# Mutating a helical minibinder against a Lactococcus core-binding domain

The starting design was a 78-residue minibinder directed at a core-binding (CB) domain-containing protein from Lactococcus. All structures and changes in binding described here came from computation, not experiment.

Target sequence: MASKTYRQSKRTGKWSLEIRQNNKKIFYQGGFENKEKAERIAFEIFEKLDLRDDLQPKNLGIKGADITNESLISDITSLWVSEYIKDKKRSTINNYKQIERLAKEYFNIPVKNLTKDEFEARIQEVKKAGITPAITIKLRSTINRTLKYFDLK

Starting binder sequence: NAEEEVDERALPLLSIADWGLENEELSEVPEETVMEFQDEVLDLQNAGDYEGAKEKLEEMAEEVITPEMVEAYLASQQ

The binder laid two helices against a largely helical target surface. On its first helix, Leu14 rested against target Ile137, while Asp18 and Glu22 hydrogen-bonded to target Ser141 and Asn144. Its second helix ran from Glu31, paired with target Arg145, through Met35, Gln38, Asp39 and Leu42 around target Lys138, to Asp43 and Asn46 beside target Asn95.

Each mutant was compared with the baseline, the best design up to that point. All mutations were in the binder.

## Trp19 to Phe

This mutation was expected to help, and the mutant became the baseline. Neither aromatic side chain, on the first helix, touched the target steadily. Elsewhere, binder Leu14 and Asp43 gained packing against target Ala134 and Ser91, respectively, so the smaller ring may have acted indirectly by letting the helices settle differently.

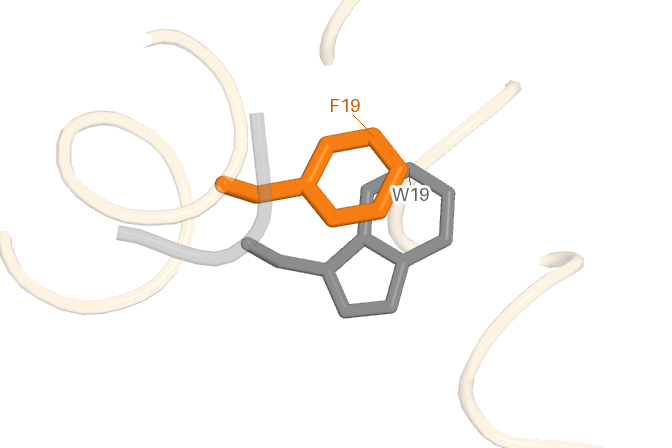
Trp19 to Phe, with the old side chain gray and the new one orange; target residues, blue in the close-ups, are too distant to appear here. Here and below, any dashes link polar atoms that lie close in one sampled model; the text follows the consensus of the predictions, so the two can differ.

## Met35 to Ala

Alanine here was expected to hurt greatly, and the mutant was discarded. Met35 had reached from the second helix to target Trp80 and Arg145; without it, the binder could not be placed reliably. A methyl group probably could not replace a long, flexible side chain against those surfaces.

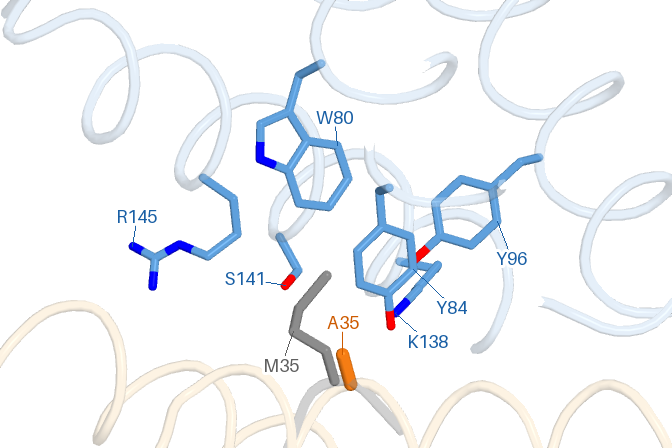
Met35 to Ala, overlaid on the earlier pose, with target Trp80, Tyr84, Lys138 and Arg145.

## Asp39 to His and Leu42 to Tyr

Together these were expected to hurt badly, and neither was kept. Asp39 had hydrogen-bonded to target Tyr84 and Tyr96 and formed a salt bridge with Lys138. Leu42 had nestled among target Asn95, Ala134, Ile135 and Lys138. The mutant's position was uncertain, and either lost charge or added bulk could have been responsible.

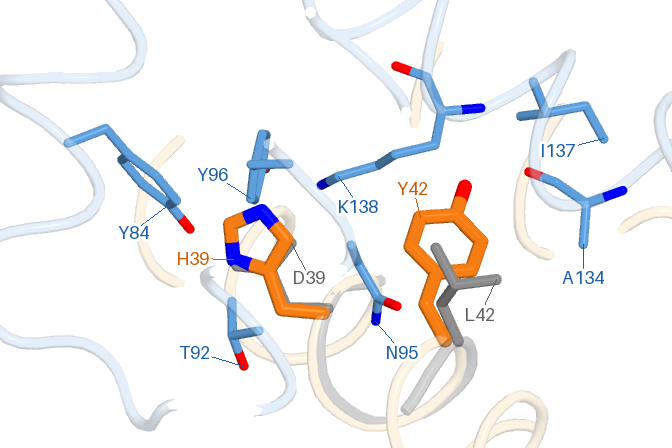
Asp39 to His and Leu42 to Tyr, overlaid on the earlier pose, with target Tyr84, Tyr96, Ala134 and Lys138.

## Leu21 to Tyr

Tyrosine was expected to hurt, so leucine stayed. Leu21, on the first helix, had only grazed target Ser141 and Arg145. The ring lay against Arg145, but binder Asp18 lost its packing with target Ile137, suggesting that the new contact disturbed the fit nearby.

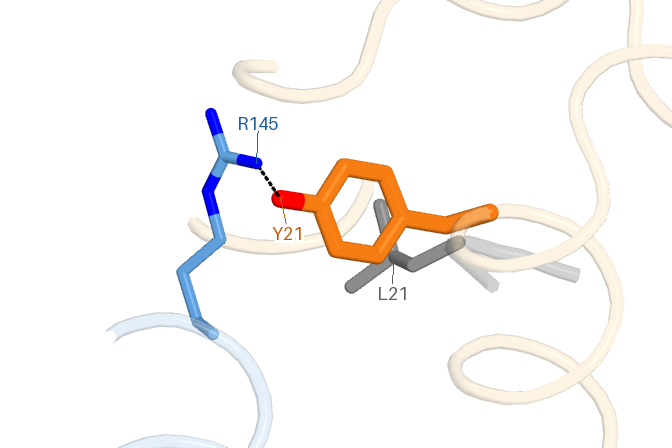
Leu21 to Tyr beside target Arg145, with the old binder overlaid on the new pose.

## Leu42 to Glu

The baseline also survived this mutation, which was expected to hurt. No dependable binding arrangement emerged. Although target Lys138 was close, leucine had also covered target Ala134 and Ile135, nonpolar neighbours that would poorly compensate a carboxylate for shedding water.

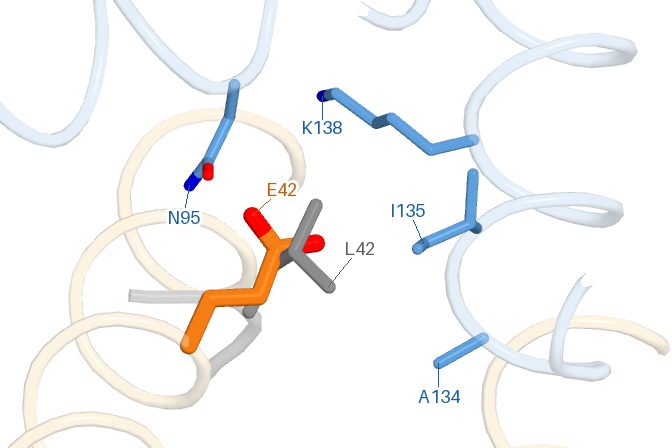
Leu42 to Glu, overlaid on the earlier pose, with target Asn95, Ala134, Ile135 and Lys138.

## Leu21 to Met and Asp43 to Asn

This pair was expected to make little difference and was not adopted. Met21 remained peripheral, brushing target Ser141 and Lys148. Asn43 preserved aspartate's hydrogen bonds to target Ser91, Thr92 and Asn95 but gave up the salt bridge to Lys89, while binder Glu31 gained contact with target Lys148. The charge at position 43 thus seemed dispensable, although the mutations could have offset each other.

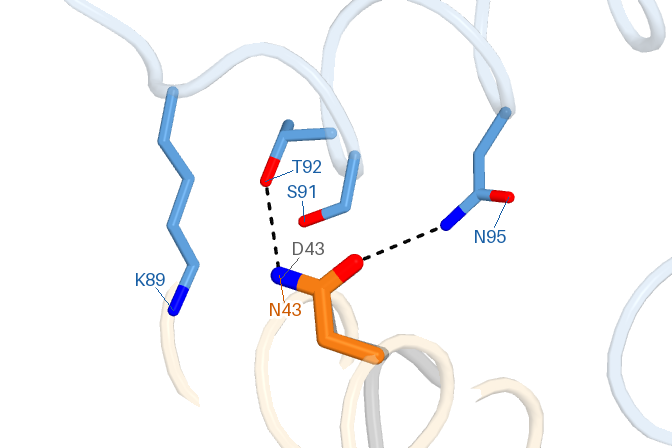
Asp43 to Asn with target Lys89, Ser91, Thr92 and Asn95, the old binder overlaid on the new pose.

## Glu22 to Asn and Gln45 to Ser

Shortening both side chains was expected to hurt, and the baseline stood. Glu22 had lain against target Asn144 and paired with Arg145, whereas Gln45, on the second helix, had scarcely reached target Ala134. The mutant could not be positioned with confidence. Losing the salt bridge was a plausible cause, but neither mutation was tested alone.

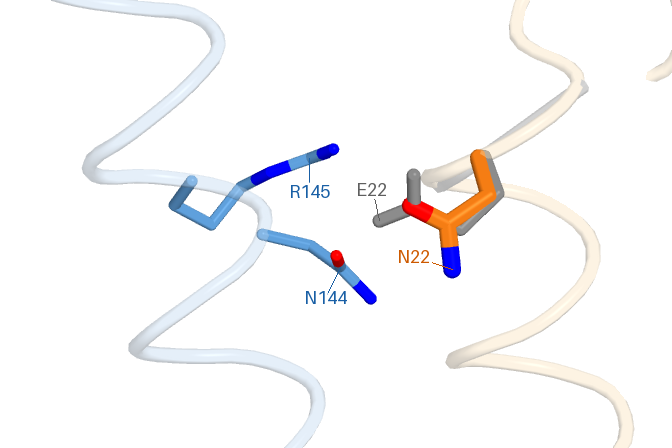
Glu22 to Asn, overlaid on the earlier pose, with target Asn144 and Arg145.

## Leu11 to Met, Asp39 to Ala and Asp43 to His

This mutant was expected to hurt binding severely and was dropped. It altered the first-helix leucine touching target Pro133 and removed both aspartates that had bonded to the target's tyrosines, lysines and the polar patch around Thr92. No reliable arrangement remained, and the damage could not be assigned to any one mutation.

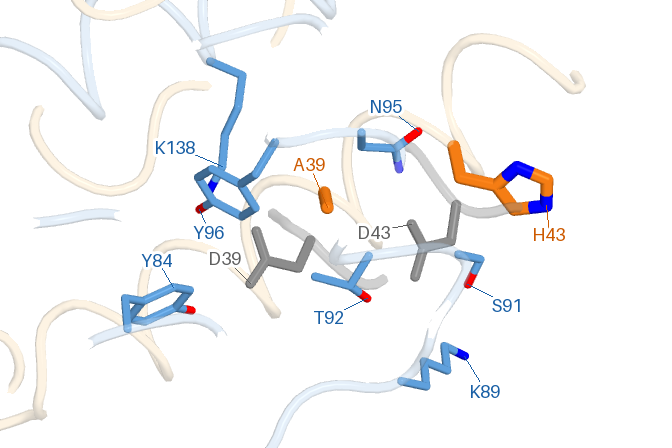
Asp39 to Ala and Asp43 to His, overlaid on the earlier pose, with target Tyr84, Lys89, Thr92, Tyr96 and Lys138.

## Asp43 to Tyr

On its own, tyrosine was expected to hurt greatly, and it was rejected. The binder's placement became uncertain. Aspartate and asparagine had both hydrogen-bonded to target Ser91, Thr92 and Asn95, so this site probably required a compact polar group that a large ring could not imitate.

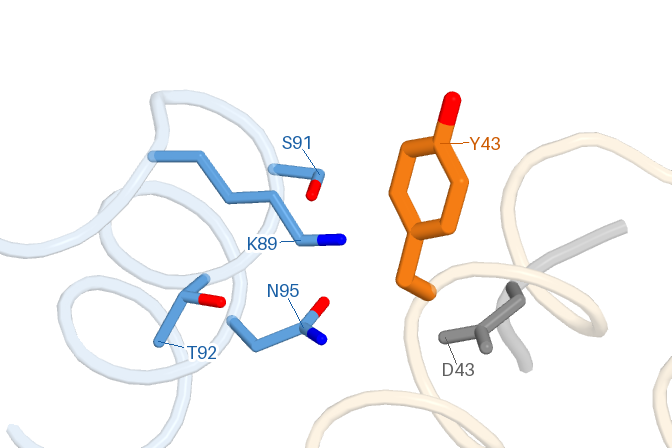
Asp43 to Tyr with target Lys89, Ser91, Thr92 and Asn95.

## Leu14 to Gln and Gln38 to Asn

These mutations were expected to hurt substantially and were not retained. Leu14 had covered target Ala134 and Ile137, and Gln38 had hydrogen-bonded to target Lys138 and Ser141. The mutant had no trustworthy placement. Putting an amide on a nonpolar patch, shortening a hydrogen-bonding side chain, or both could explain this.

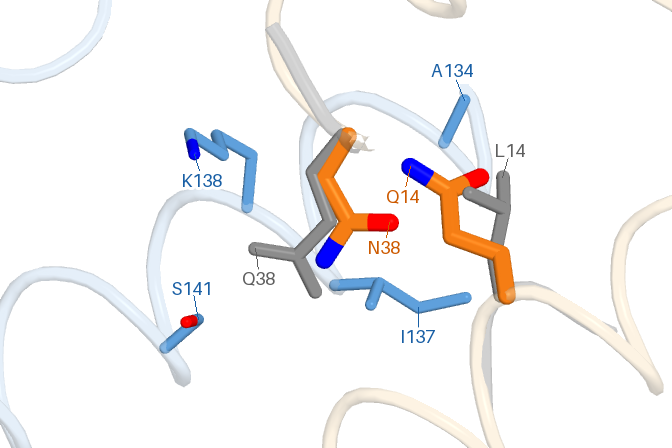
Leu14 to Gln and Gln38 to Asn, overlaid on the earlier pose, with target Ala134, Ile137, Lys138 and Ser141.

## Asp39 to His

Even alone, histidine was expected to hurt badly, so aspartate remained. The binding geometry was again unresolved, showing that this mutation had not needed Tyr42 to do harm. A bulkier, mostly neutral ring presumably could not both accept hydrogen bonds from target Tyr84 and Tyr96 and balance the charge of Lys138.

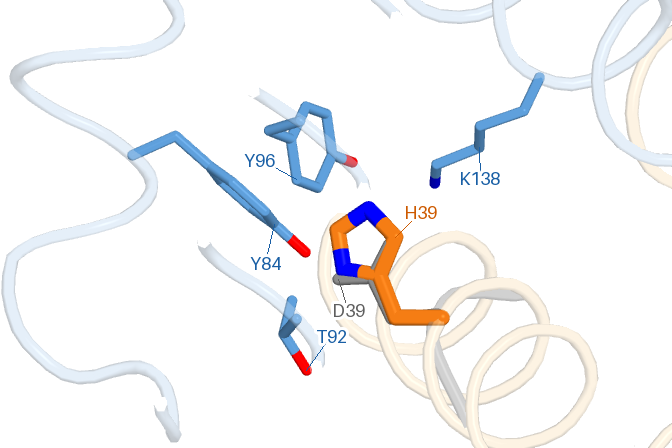
Asp39 to His, overlaid on the earlier pose, with target Tyr84, Thr92, Tyr96 and Lys138.

## Glu8 to Ala, Glu28 to Ser and Ile65 to Met

The combination was expected to help, and all three mutations entered the baseline. Position 8 lay on the first helix and the others in loops. None touched the target consistently before or after, so the contacts did not explain the gain.

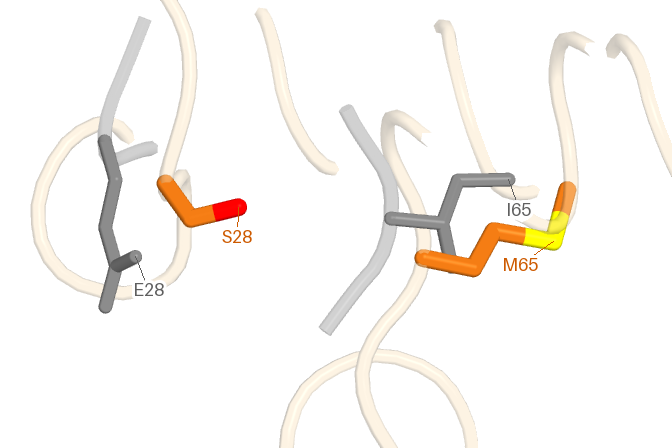
Glu28 to Ser and Ile65 to Met, with no target residue near enough to draw.

## Leu42 to Val and Asp43 to Asn

A new baseline came from this pair, which was expected to help. Val42 kept contact with target Asn95, Ala134 and Ile135 but not Lys138, and Asn43 retained the hydrogen bonds while losing the salt bridge. Binder Gln45 gained a hydrogen bond to target Thr132 and Met35 reached target Ser141, although Gln38 lost its bond to target Lys138. The smaller hydrophobic side chain may have allowed closer seating, but valine was never tested alone.

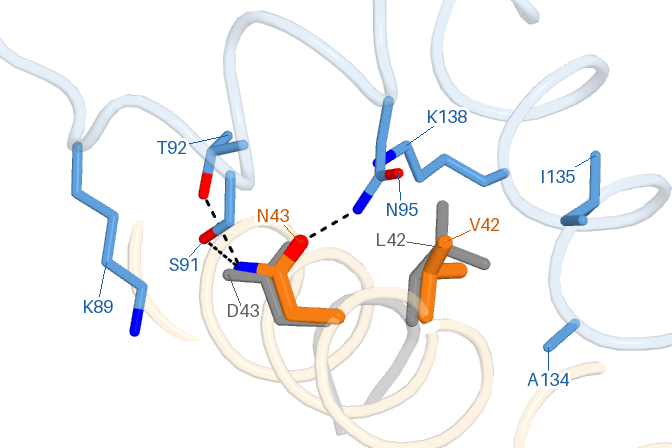
Leu42 to Val and Asp43 to Asn with target Ser91, Thr92, Asn95, Ala134 and Ile135.

## Val6 to Leu

Leucine was expected to help and was carried forward. Neither residue made lasting target contact, though binder Asn46 gained a hydrogen bond to target Gln98. Leucine favors helices more than valine does and might have steadied the first helix, but the contacts offered no direct explanation.

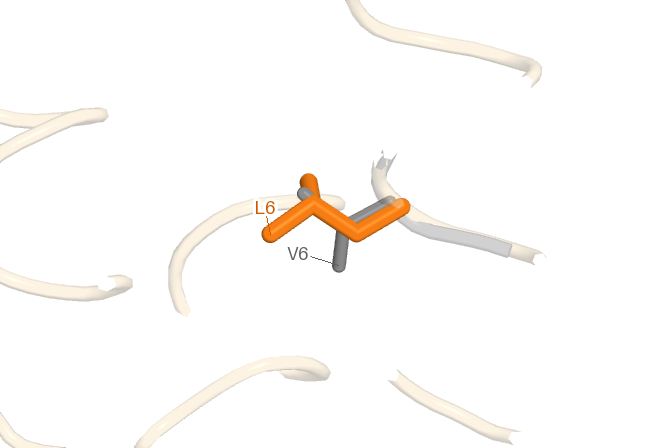
Val6 to Leu, the old binder overlaid on the new pose, with no target residue near enough to draw.

## Glu3 to Ile and Leu14 to Ile

The two isoleucines were expected to hurt considerably, and both were discarded. Position 3 had no steady target contact with either side chain. Ile14 still touched target Ile137 but lost Ala134, and the binder shifted. Despite new contacts from binder Leu11 and Gln38, Glu31 lost its salt bridge to target Lys148, and Asp18 and Glu22 lost packing. Isoleucine's branching may have fitted position 14 poorly, though a contribution from position 3 could not be excluded.

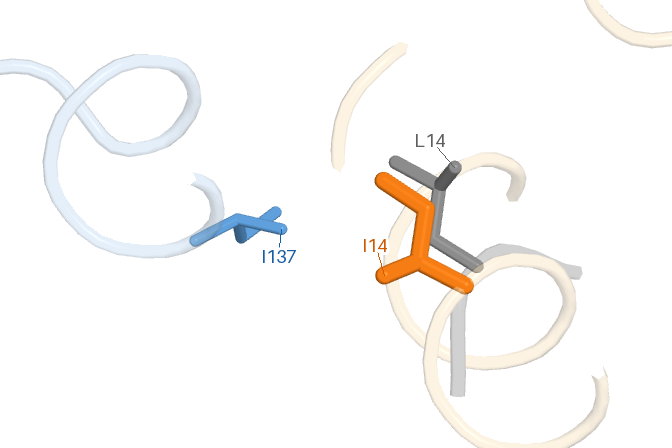
Leu14 to Ile beside target Ile137, with the old binder overlaid on the new pose.

## Glu31 to Ala

Removing this carboxylate was expected to hurt greatly, leaving the baseline unchanged. Glu31 had formed salt bridges with target Arg145 and Lys148, whereas alanine merely skimmed Arg145. As the binder shifted, its Glu24 replaced Glu22 in pairing with Arg145, Asp39 lost packing against target Tyr84, and Asn46 lost its bond to target Gln98. Glu31 therefore appeared to hold the whole second helix in register.

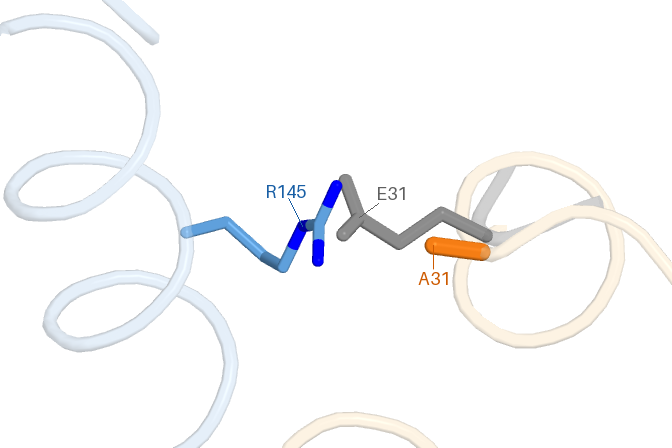
Glu31 to Ala beside target Arg145, with the old binder overlaid on the new pose.

## The resulting design and the target's preferences

The best design was the Val6 to Leu mutant, which also carried Ala8, Phe19, Ser28, Val42, Asn43 and Met65. It had a confidently modelled interface and was predicted to bind far better than the start.

Final binder sequence: NAEEELDARALPLLSIADFGLENEELSSVPEETVMEFQDEVVNLQNAGDYEGAKEKLEEMAEEVMTPEMVEAYLASQQ

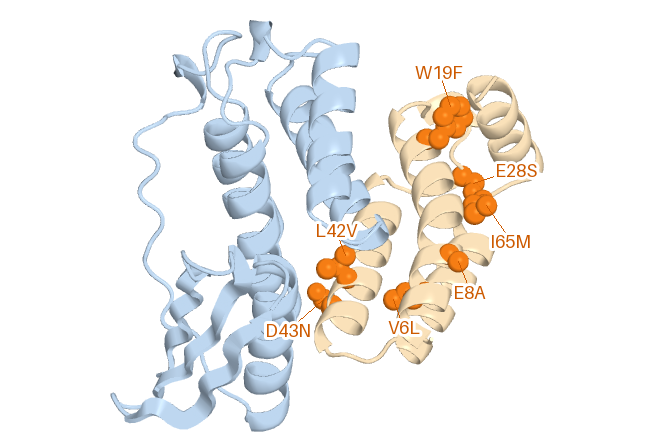
The final complex, with the target pale blue, the binder pale orange and side chains differing from the start as orange spheres.

The predictions favored an interface carried by the binder's second helix: an acid at 31 for target Arg145 and Lys148, a long hydrophobic side chain at 35, and aspartate at 39 for target Tyr84, Tyr96 and Lys138. Position 42 suited a modest aliphatic residue against target Ala134 and Ile135, and position 43 a compact hydrogen-bonding one, not necessarily charged, for target Ser91, Thr92 and Asn95. Evidence from paired mutations less firmly supported keeping Leu14, Glu22 and Gln38.

Several gains arose away from direct contact, making such positions worth exploring. At the interface, the predictions disfavored trimming position 31 or 35 to alanine, placing an acid at 42, and introducing rings at 21, 39 or 43.